Binder edits against ribosomal protein bL9

The target was bL9, a protein of the large subunit of the bacterial ribosome. Its binding site lay along a set of strands and the neighboring loops and helices, where exposed nonpolar side chains sat beside acidic ones.

Target sequence: MEVILLESIGKLGKLGDKVSVKGGFGRNYLVPQGKAVPATGDNVARFEERRAELEKAAADKLAAAQARAEQLNDLELSVVAKAGDEGKLFGSIGTRDIADAISGAGIAVEKSEVRLPAGVIRTIGEFDITVQLHPEVSAHLKLIVVAE

Starting minibinder, 92 residues: SKLSPTEKAKRIFALLARFENEIKDREFKKLMGKFIRRIFRKYGGRDITEEEFRRMKEEVERQLEKFREYLKKRGLEEDLKLLEELMEKVAQ

Backbone model:
């Protein structure tokens, strides 16, 4: 089915793009979530009437993400963890632990926004953390894991 | 039994990290975080000698005294109280 995107959706496209998707994905996810509408003539017309409003909302989301990134960039946080010989953690530090540490510094971040492409942290050390705030905006901070 | 210089450094890093998490003033918290990272890059994540630990401790104590002056100038009394408690623990 063809749909018009009402927001930027990563690999699918940008606000206002007409894209082809599997019918189940469109009908059961994109449309019910308000992320797209079927590309019918009536919906195309309704989208154009709302274009300015949707573009403003997208710009506001981008600006909010940029403001959050300014708070997060160059942030340096420490967490205390139990470690054994050679700095190996007894447990691990995952996206939830990192989101909690950032939130404790006064900046609200969800665990879903934290990126750990190499998986959970299992050693003491210094780690570069990426927080994905918007498809076009990421922030970079330092996490220091110290032994208890 | 007695602690190695590496174990003593780990104790100091844990004290610093716990203090950072308790800081109320956001700007001061950022300064503390940058200091912790700088010291960790020099002495953390590896075995250190007794001489290196002595230098680390002196560097930490010197910087905490600078932070004490910083907090006094800005009237940040809650963080100042917490810092003075930290300074006592580091001196032990």
């Amino acid at each position: 089915m063809e749909v018009i995107l009402l927001e930027s959706i990563g690999k699918l496209g940008k606000l206002g793009d007409k894209v082809s998707v599997k019918g189940g994905f469109g009908r059961n996810y994109l449309v019910p979530q308000g992320k797209a509408v079927p590309a019918t003539g009536d919906n195309v017309a309704r989208f154009e009437e709302r274009r300015a409003e949707l573009e403003k909302a997208a710009a506001d989301k981008l600006a909010a993400a940029q403001a959050r990134a300014e708070q997060l960039n160059d942030l340096e946080l420490s967490v205390v963890a139990k470690a054994g010989d050679e700095g190996k953690l007894f447990g691990s530090i995952g996206t939830r632990d990192i989101a909690d540490a950032i939130s404790g510094a006064g900046i609200a971040v969800e665990k879903s926004e934290v990126r750990l492409p190499a998986g959970v942290i299992r050693t003491i050390g210094e780690f570069d953390i990426t927080v994905q705030l918007h498809p076009e905006v990421s922030a970079h901070l330092k996490l220091i894991v110290v032994a208890e | 039994s007695k602690l190695s210089p590496t174990e003593k450094a780990k104790r100091i890093f844990a004290l610093l990290a716990r203090f950072e998490n308790e800081i109320k003033d956001r700007e001061f918290k950022k300064l503390m975080g940058k200091f912790i990272r700088r010291i960790f890059r020099k002495y953390g994540g590896r075995d250190i000698t007794e001489e290196e630990f002595r230098r680390m401790k002196e560097e930490v104590e010197r910087q905490l005294e600078k932070f004490r002056e910083y907090l006094k100038k800005r009237g940040l009394e809650e963080d100042l109280k917490l810092l003075e408690e930290l300074m006592e623990k580091v001196a032990q």

All structures and binding effects described here were computed rather than measured.

On the binder's first helix, Phe13 lay against target Val146, Arg18 met target Val80 and Glu148, and Glu20 hydrogen-bonded to target Ser78. On its second helix, Phe40 covered target Gly125, Ile144 and Val146, Arg37 formed salt bridges with target Glu76 and Glu126, and Arg41 also paired with the latter.

Each mutant was made from the best design so far, called the baseline, and compared with it. Residues belong to the binder unless marked as the target's.

1. The mutant with Lys10 to Glu and Lys30 to Arg was predicted to bind far less tightly than the baseline. Lys10 had grazed target Ala147, and Lys30 target Leu75. The mutant could not be placed reliably, and such faint contacts did not explain the loss.

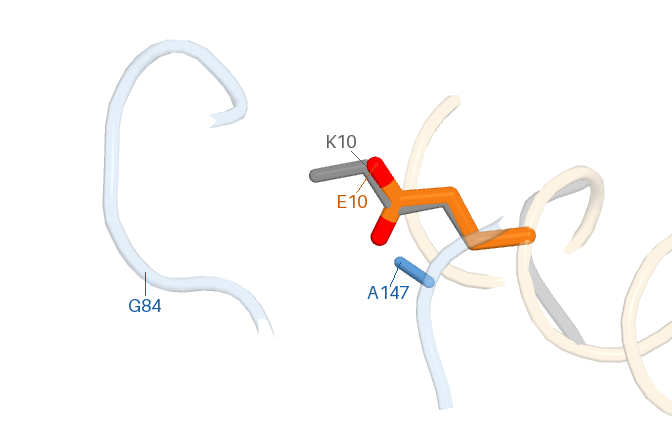
Lys10 to Glu is laid onto the earlier pose near target Gly84 and Ala147, with the old side chain gray, the new one orange and target residues blue. Dashes in these pictures mark polar contacts in a single prediction; the description keeps to bonds found in a majority of the models.

2. With Phe13 to Leu and Lys30 to Arg, predicted affinity rose, and this mutant became the baseline. The smaller Leu13 only brushed target Val146, while position 30 shifted from target Leu75 toward target Asp74 and Glu76. Phe40 and Arg41 settled against target Glu126, although Arg37 lost its salt bridge there and Arg26 lost a hydrogen bond. Neither edit could be credited alone, but the tolerance of Arg30 pointed to Glu10 as the previous mutant's problem.

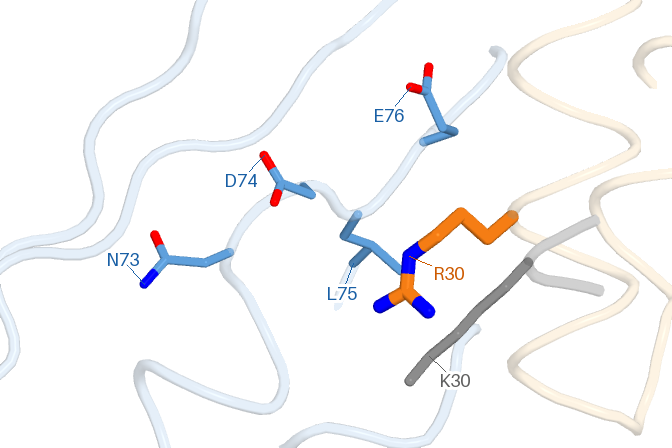
Lys30 to Arg is shown beside target Asn73, Asp74, Leu75 and Glu76.

3. Ala17 to Ser with Arg30 to Ile gave a far looser binder in the model, with no dependable placement. Ala17 had sat lightly against target Ser78, Val80 and Val146. A hydroxyl may have suited those valines poorly, while isoleucine put a branched, nonpolar group beside target Asp74 and Glu76.

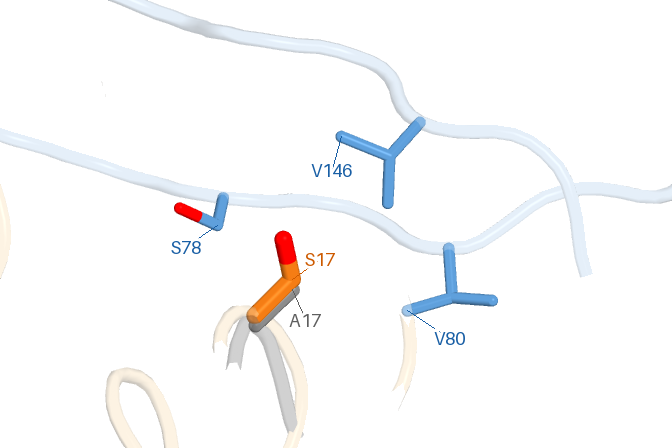
Ala17 to Ser is overlaid on the earlier pose near target Ser78, Val80 and Val146.

4. Ala17 to Trp and Arg37 to Tyr were expected to lower affinity sharply. No convincing complex emerged. Tryptophan may have been too large for alanine's space, and neutral tyrosine could not replace the salt bridge from Arg37 to target Glu76.

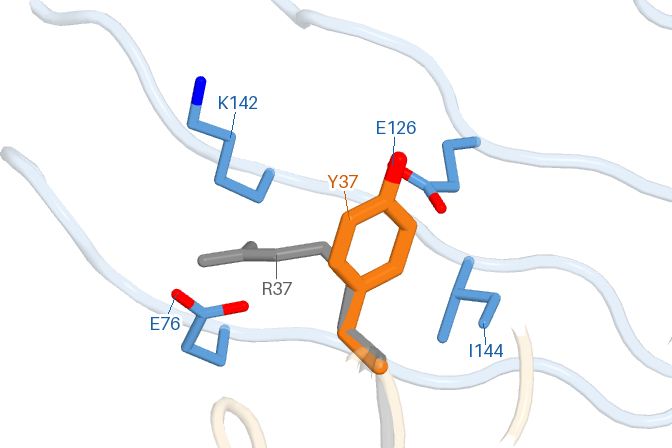
Arg37 to Tyr is overlaid on the earlier pose near target Glu76, Glu126, Lys142 and Ile144.

5. The computed effect of Lys34 to His and Phe40 to Leu was a large reduction in binding. Lys34 had rested on target Glu76, and Phe40 had spanned target Gly125, Glu126, Ile144 and Val146. Both edits shortened side chains on the second helix, but the mutant's position was uncertain and their effects could not be separated.

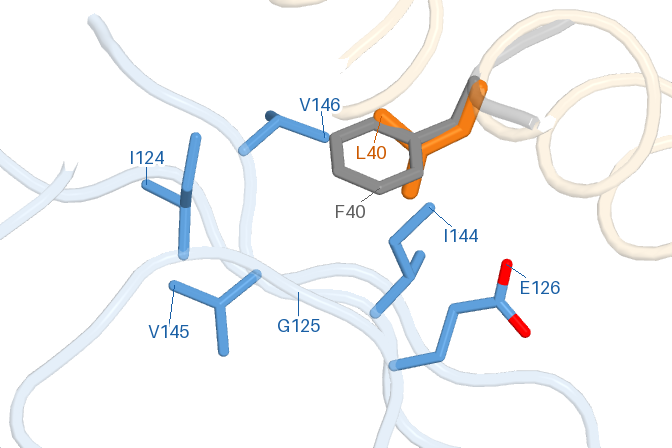
Phe40 to Leu is overlaid on the earlier pose near target Gly125, Glu126, Ile144 and Val146.

6. For Glu20 to Asp and Arg30 to Tyr, the predicted verdict was a loss. Glu20 had hydrogen-bonded to the side chain and backbone of target Ser78, whereas Asp20, one carbon shorter, only skimmed that residue and target Glu76. Tyr30 lay more fully against target Asp74 and Glu76 than arginine had, so the missing hydrogen bonds seemed the likelier cause.

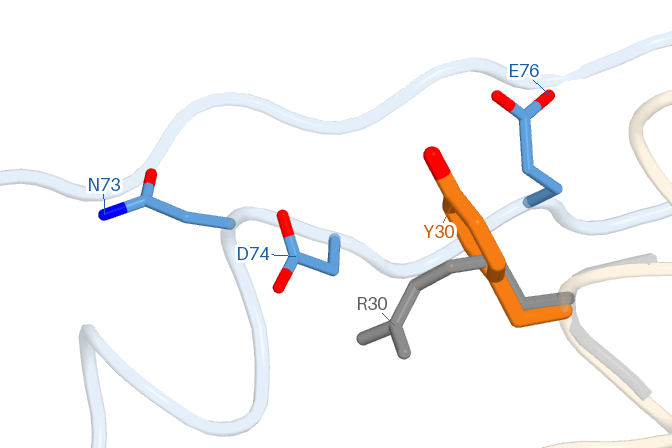
Arg30 to Tyr is shown beside target Asn73, Asp74 and Glu76.

7. The mutant with Glu20 to Arg and Arg30 to His was predicted to bind much less tightly, and it found no clear position. Long, flexible arginine may have been unable to reproduce glutamate's bonds to target Ser78, though histidine beside target Asp74 and Glu76 could also have contributed.

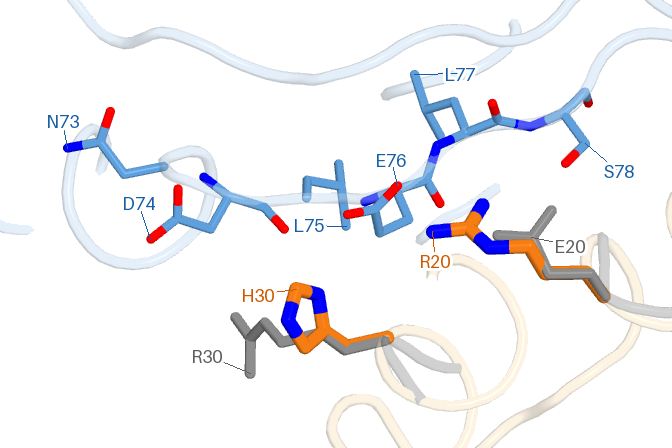
Glu20 to Arg and Arg30 to His are overlaid on the earlier pose along target Asn73 through Ser78.

8. When Arg18 to His and Arg37 to Pro went into the binder, modelled affinity fell steeply and the placement became unreliable. Arg18 had leaned on target Val80, and Arg37 had paired with target Glu76. Proline carries no charge and cannot donate a backbone hydrogen bond, so it may have both removed that pairing and distorted the second helix.

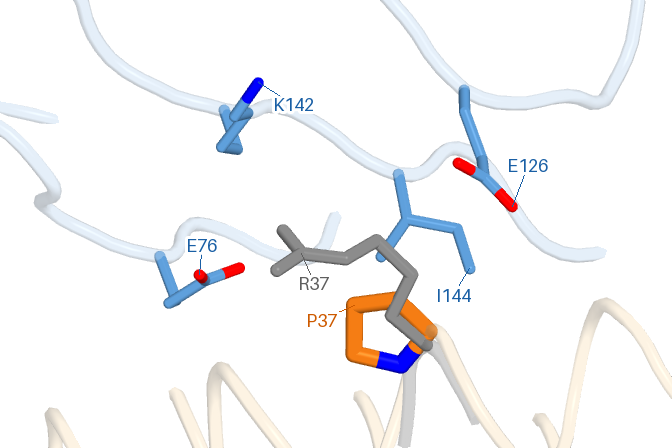
Arg37 to Pro is overlaid on the earlier pose near target Glu76, Glu126, Lys142 and Ile144.

9. Glu20 to Trp with Phe40 to Leu came out far looser in the prediction, without a trustworthy complex. The edits altered both the polar contact at target Ser78 and the packing around target Ile144. Tryptophan's bulk may have crowded the strand, but neither edit was tested alone.

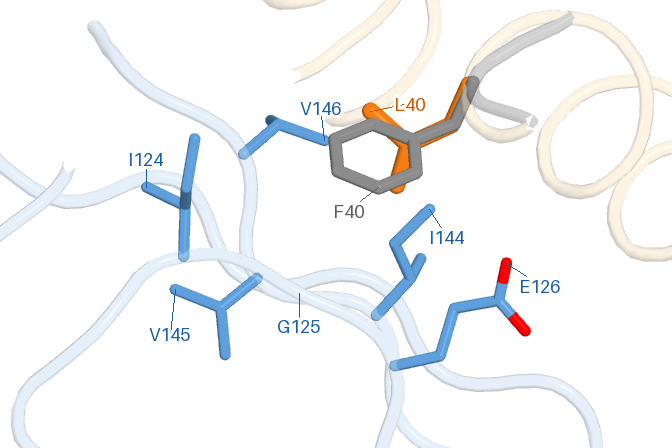
Phe40 to Leu is overlaid on the earlier pose near target Ile124, Gly125, Ile144 and Val146.

10. Glu20 to His and Arg26 to Lys were expected to raise affinity greatly, and both entered the baseline. His20 kept a hydrogen bond to target Ser78 and lay along target Glu76, Leu77 and Ser78. Arg26 had pressed on target Gln71, whereas Lys26 only grazed it and target Glu70, and Phe40 lost its packing on target Glu126. Histidine plausibly helped by adding a compact ring and removing a negative charge near an acidic surface, although its share was not isolated.

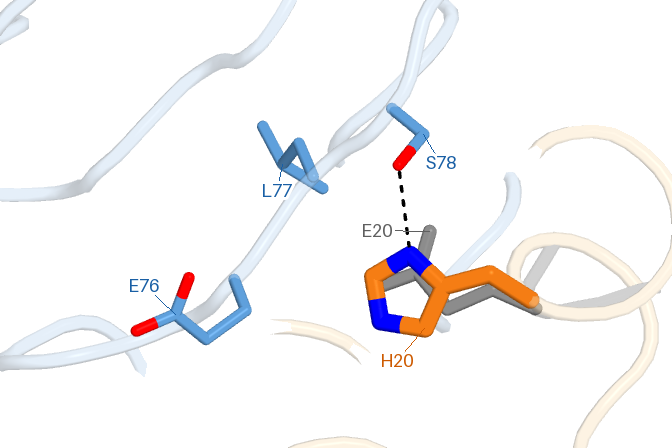
Glu20 to His is shown beside target Glu76, Leu77 and Ser78.

11. The computed effect of Leu13 to Ile and Lys29 to Leu was about neutral, so neither was kept. Ile13 sat more firmly on target Val146, Leu29 stayed in light contact with target Glu76 and Ala105 while reaching target Leu75, and Arg30 gained a hydrogen bond to the backbone of target Asp74. The added contacts brought no clear benefit.

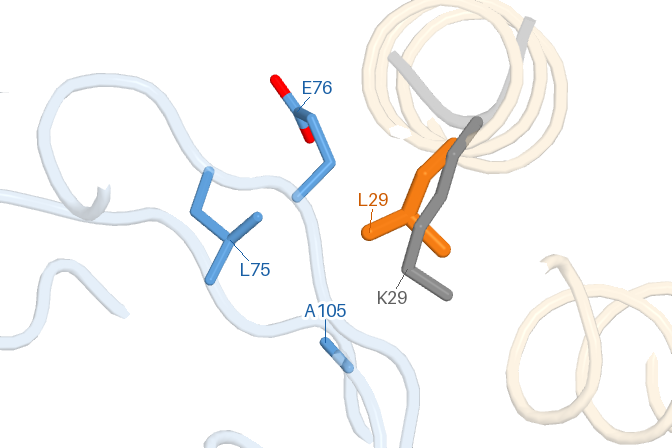
Lys29 to Leu is shown beside target Leu75, Glu76 and Ala105.

12. For Arg11 to Lys and Leu71 to Ile, the predicted verdict was a gain, making this the new baseline. Neither position, on the first and third helices respectively, touched the target consistently before or after. Elsewhere, new hydrogen bonds joined Lys24 to the backbone of target Gly104, and Lys26 to that of target Glu70 and Asn73. A small shift in the helices may have been responsible, but any effect appeared indirect.

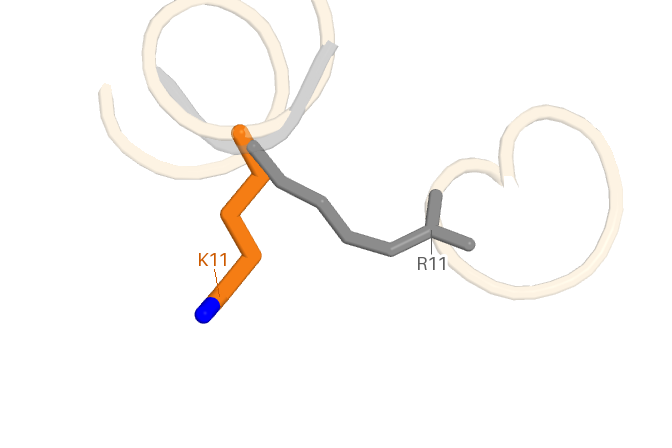
Arg11 to Lys is shown with no target residue close enough to draw.

13. The mutant with Lys11 to Arg and Arg30 to Lys was predicted to bind about as well as the baseline, which stayed in place. Position 11 remained off the interface, and Lys30 rested on target Glu76 as arginine had. Either basic residue seemed adequate at both positions, hinting that Ile71 mattered more in the preceding gain.

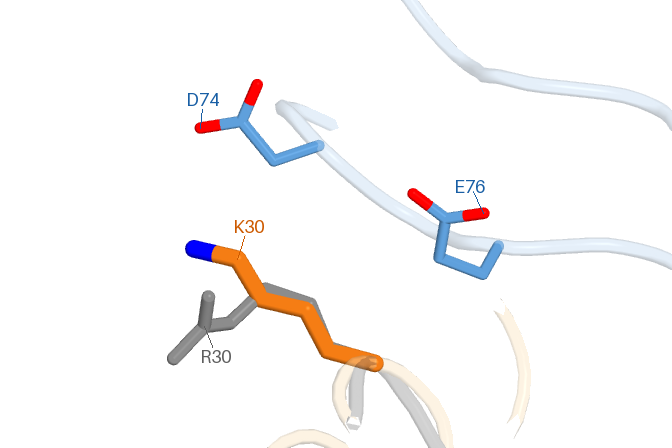
Arg30 to Lys is shown beside target Asp74 and Glu76.

14. With Ala17 to Leu and Arg41 to Pro, predicted affinity dropped heavily and no reliable arrangement remained. Leucine may have crowded target Ser78, Val80 and Val146. Proline removed the charge that had paired with target Glu126 and may also have disturbed the second helix.

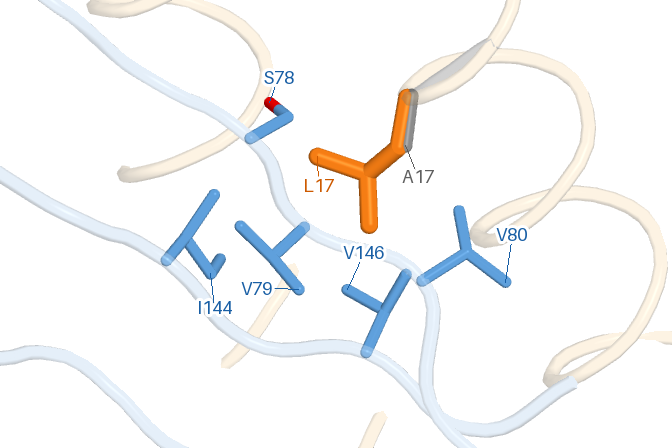
Ala17 to Leu is overlaid on the earlier pose near target Ser78, Val80, Ile144 and Val146.

15. Arg30 to Trp with Lys34 to Arg was modelled as on par with the baseline and was not carried forward. Trp30 kept the contact with target Glu76 and extended it to target Asp74, while position 34 still only brushed target Glu76. Positive charge at position 30 thus appeared dispensable here, perhaps because the broad ring compensated.

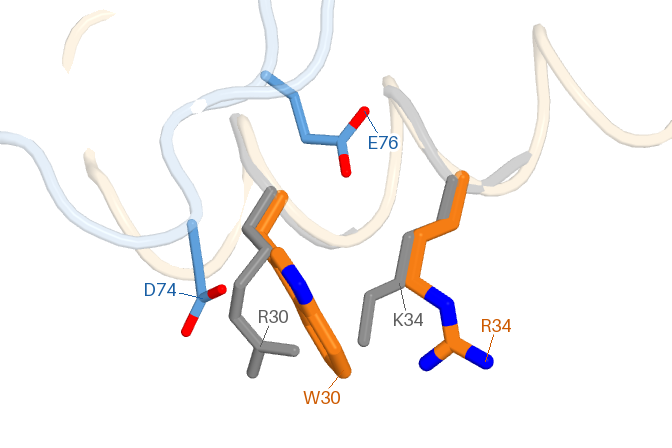
Arg30 to Trp and Lys34 to Arg are shown beside target Asp74 and Glu76.

16. Lys10 to Phe and Leu13 to Asn were expected to weaken binding severely, and the mutant's placement was unresolved. The old side chains had made only glancing contact with target Ala147 and Val146, respectively. Polar asparagine may have matched the valine poorly or destabilized the first helix, but the contacts alone did not account for the loss.

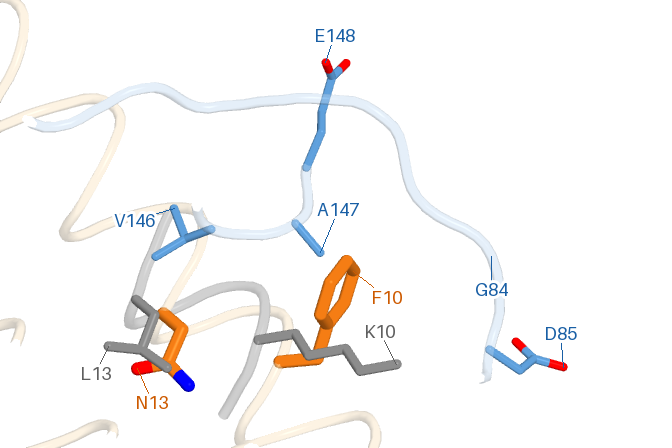
Lys10 to Phe and Leu13 to Asn are overlaid on the earlier pose near target Gly84, Asp85 and Val146 through Glu148.

17. The computed effect of Lys24 to Pro and Phe40 to Leu was roughly neutral, leaving the baseline unchanged. Pro24, in a loop, lost the bond to target Gly104, and Leu40 kept target Gly125 but gave up target Ile124 and Ile144. New contacts from His20 to the backbone of target Glu76 and from Lys26 to target Leu75 may have compensated. The earlier losses with Leu40 therefore probably depended on its partner edits or the older baseline.

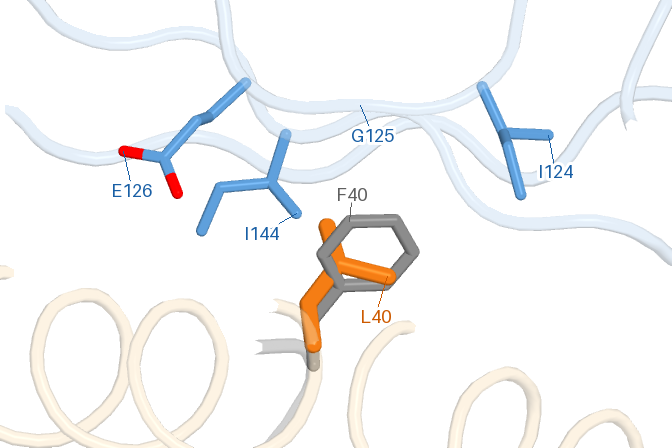
Phe40 to Leu is shown beside target Ile124, Gly125, Glu126 and Ile144.

18. For Lys10 to Tyr and His20 to Glu, the predicted verdict was a large loss, with no credible complex. Reverting position 20 removed the ring that had lain along target Glu76 through Ser78. Earlier designs had docked with Glu20, however, so tyrosine near target Ala147 may have shared the blame.

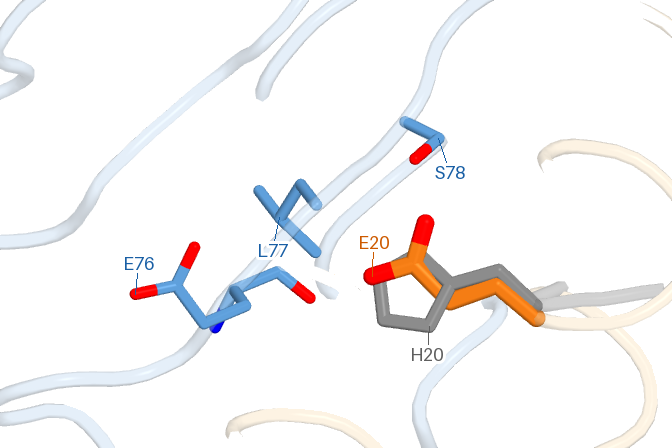
His20 to Glu is overlaid on the earlier pose near target Glu76, Leu77 and Ser78.

19. The mutant with Ala17 to Arg and Asn21 to Tyr was predicted to bind far more weakly and could not be positioned with confidence. Both original residues had lightly touched target Ser78, with Ala17 also near target Val80 and Val146. Larger side chains may have held the first helix away from these strands.

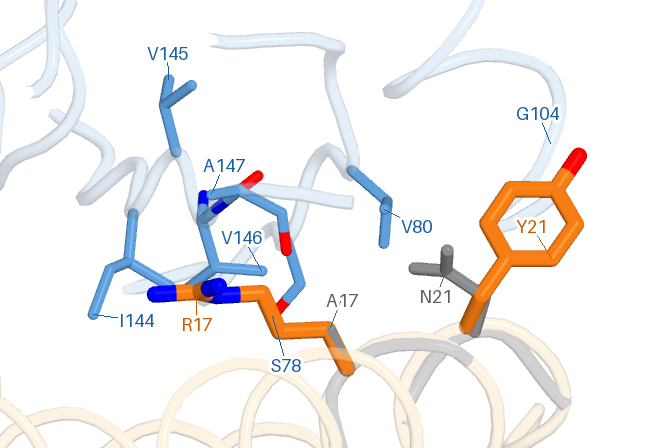
Ala17 to Arg and Asn21 to Tyr are overlaid on the earlier pose near target Ser78, Val80, Gly104 and Val146.

The best design was mutant 12, which carried Arg11 to Lys, Phe13 to Leu, Glu20 to His, Arg26 to Lys, Lys30 to Arg and Leu71 to Ile. It was predicted to bind far better than the starting design, through a confidently modelled interface.

Final sequence: SKLSPTEKAKKILALLARFHNEIKDKEFKRLMGKFIRRIFRKYGGRDITEEEFRRMKEEVERQLEKFREYIKKRGLEEDLKLLEELMEKVAQ

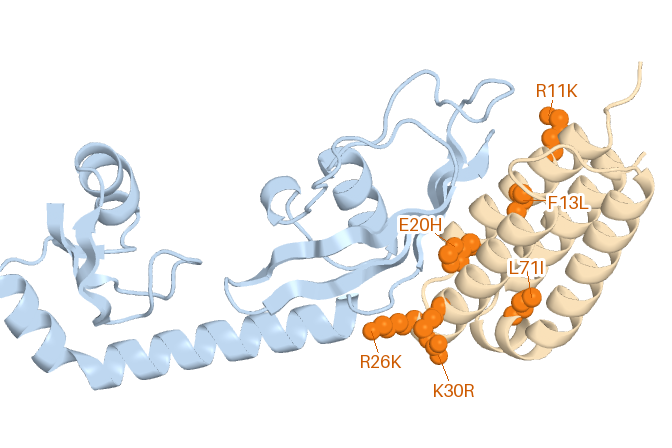
The final complex is shown with the target pale blue, the binder pale orange and the side chains that differ from the start as orange spheres.

Against this target, the predictions favored a compact, hydrogen-bonding ring at position 20, with histidine lying along target Glu76 through Ser78. The favored interface also placed Arg37 and Arg41 against the acidic patch of target Glu76 and Glu126, Arg18 on target Val80, and nonpolar Ile36 and Phe40 over target Ile144. Lys24 and Lys26 supplied hydrogen bonds to the target backbone, although Pro24 and Leu40 were tolerated together. Position 13 accepted leucine or isoleucine, and position 30 accepted arginine, lysine or tryptophan.

The predictions disfavored anything larger than alanine at position 17, replacement of Lys10, asparagine at 13, aspartate, arginine or tryptophan at 20, and proline in place of the second helix's salt-bridging arginines. Because the edits came in pairs, each of these preferences remained an inference.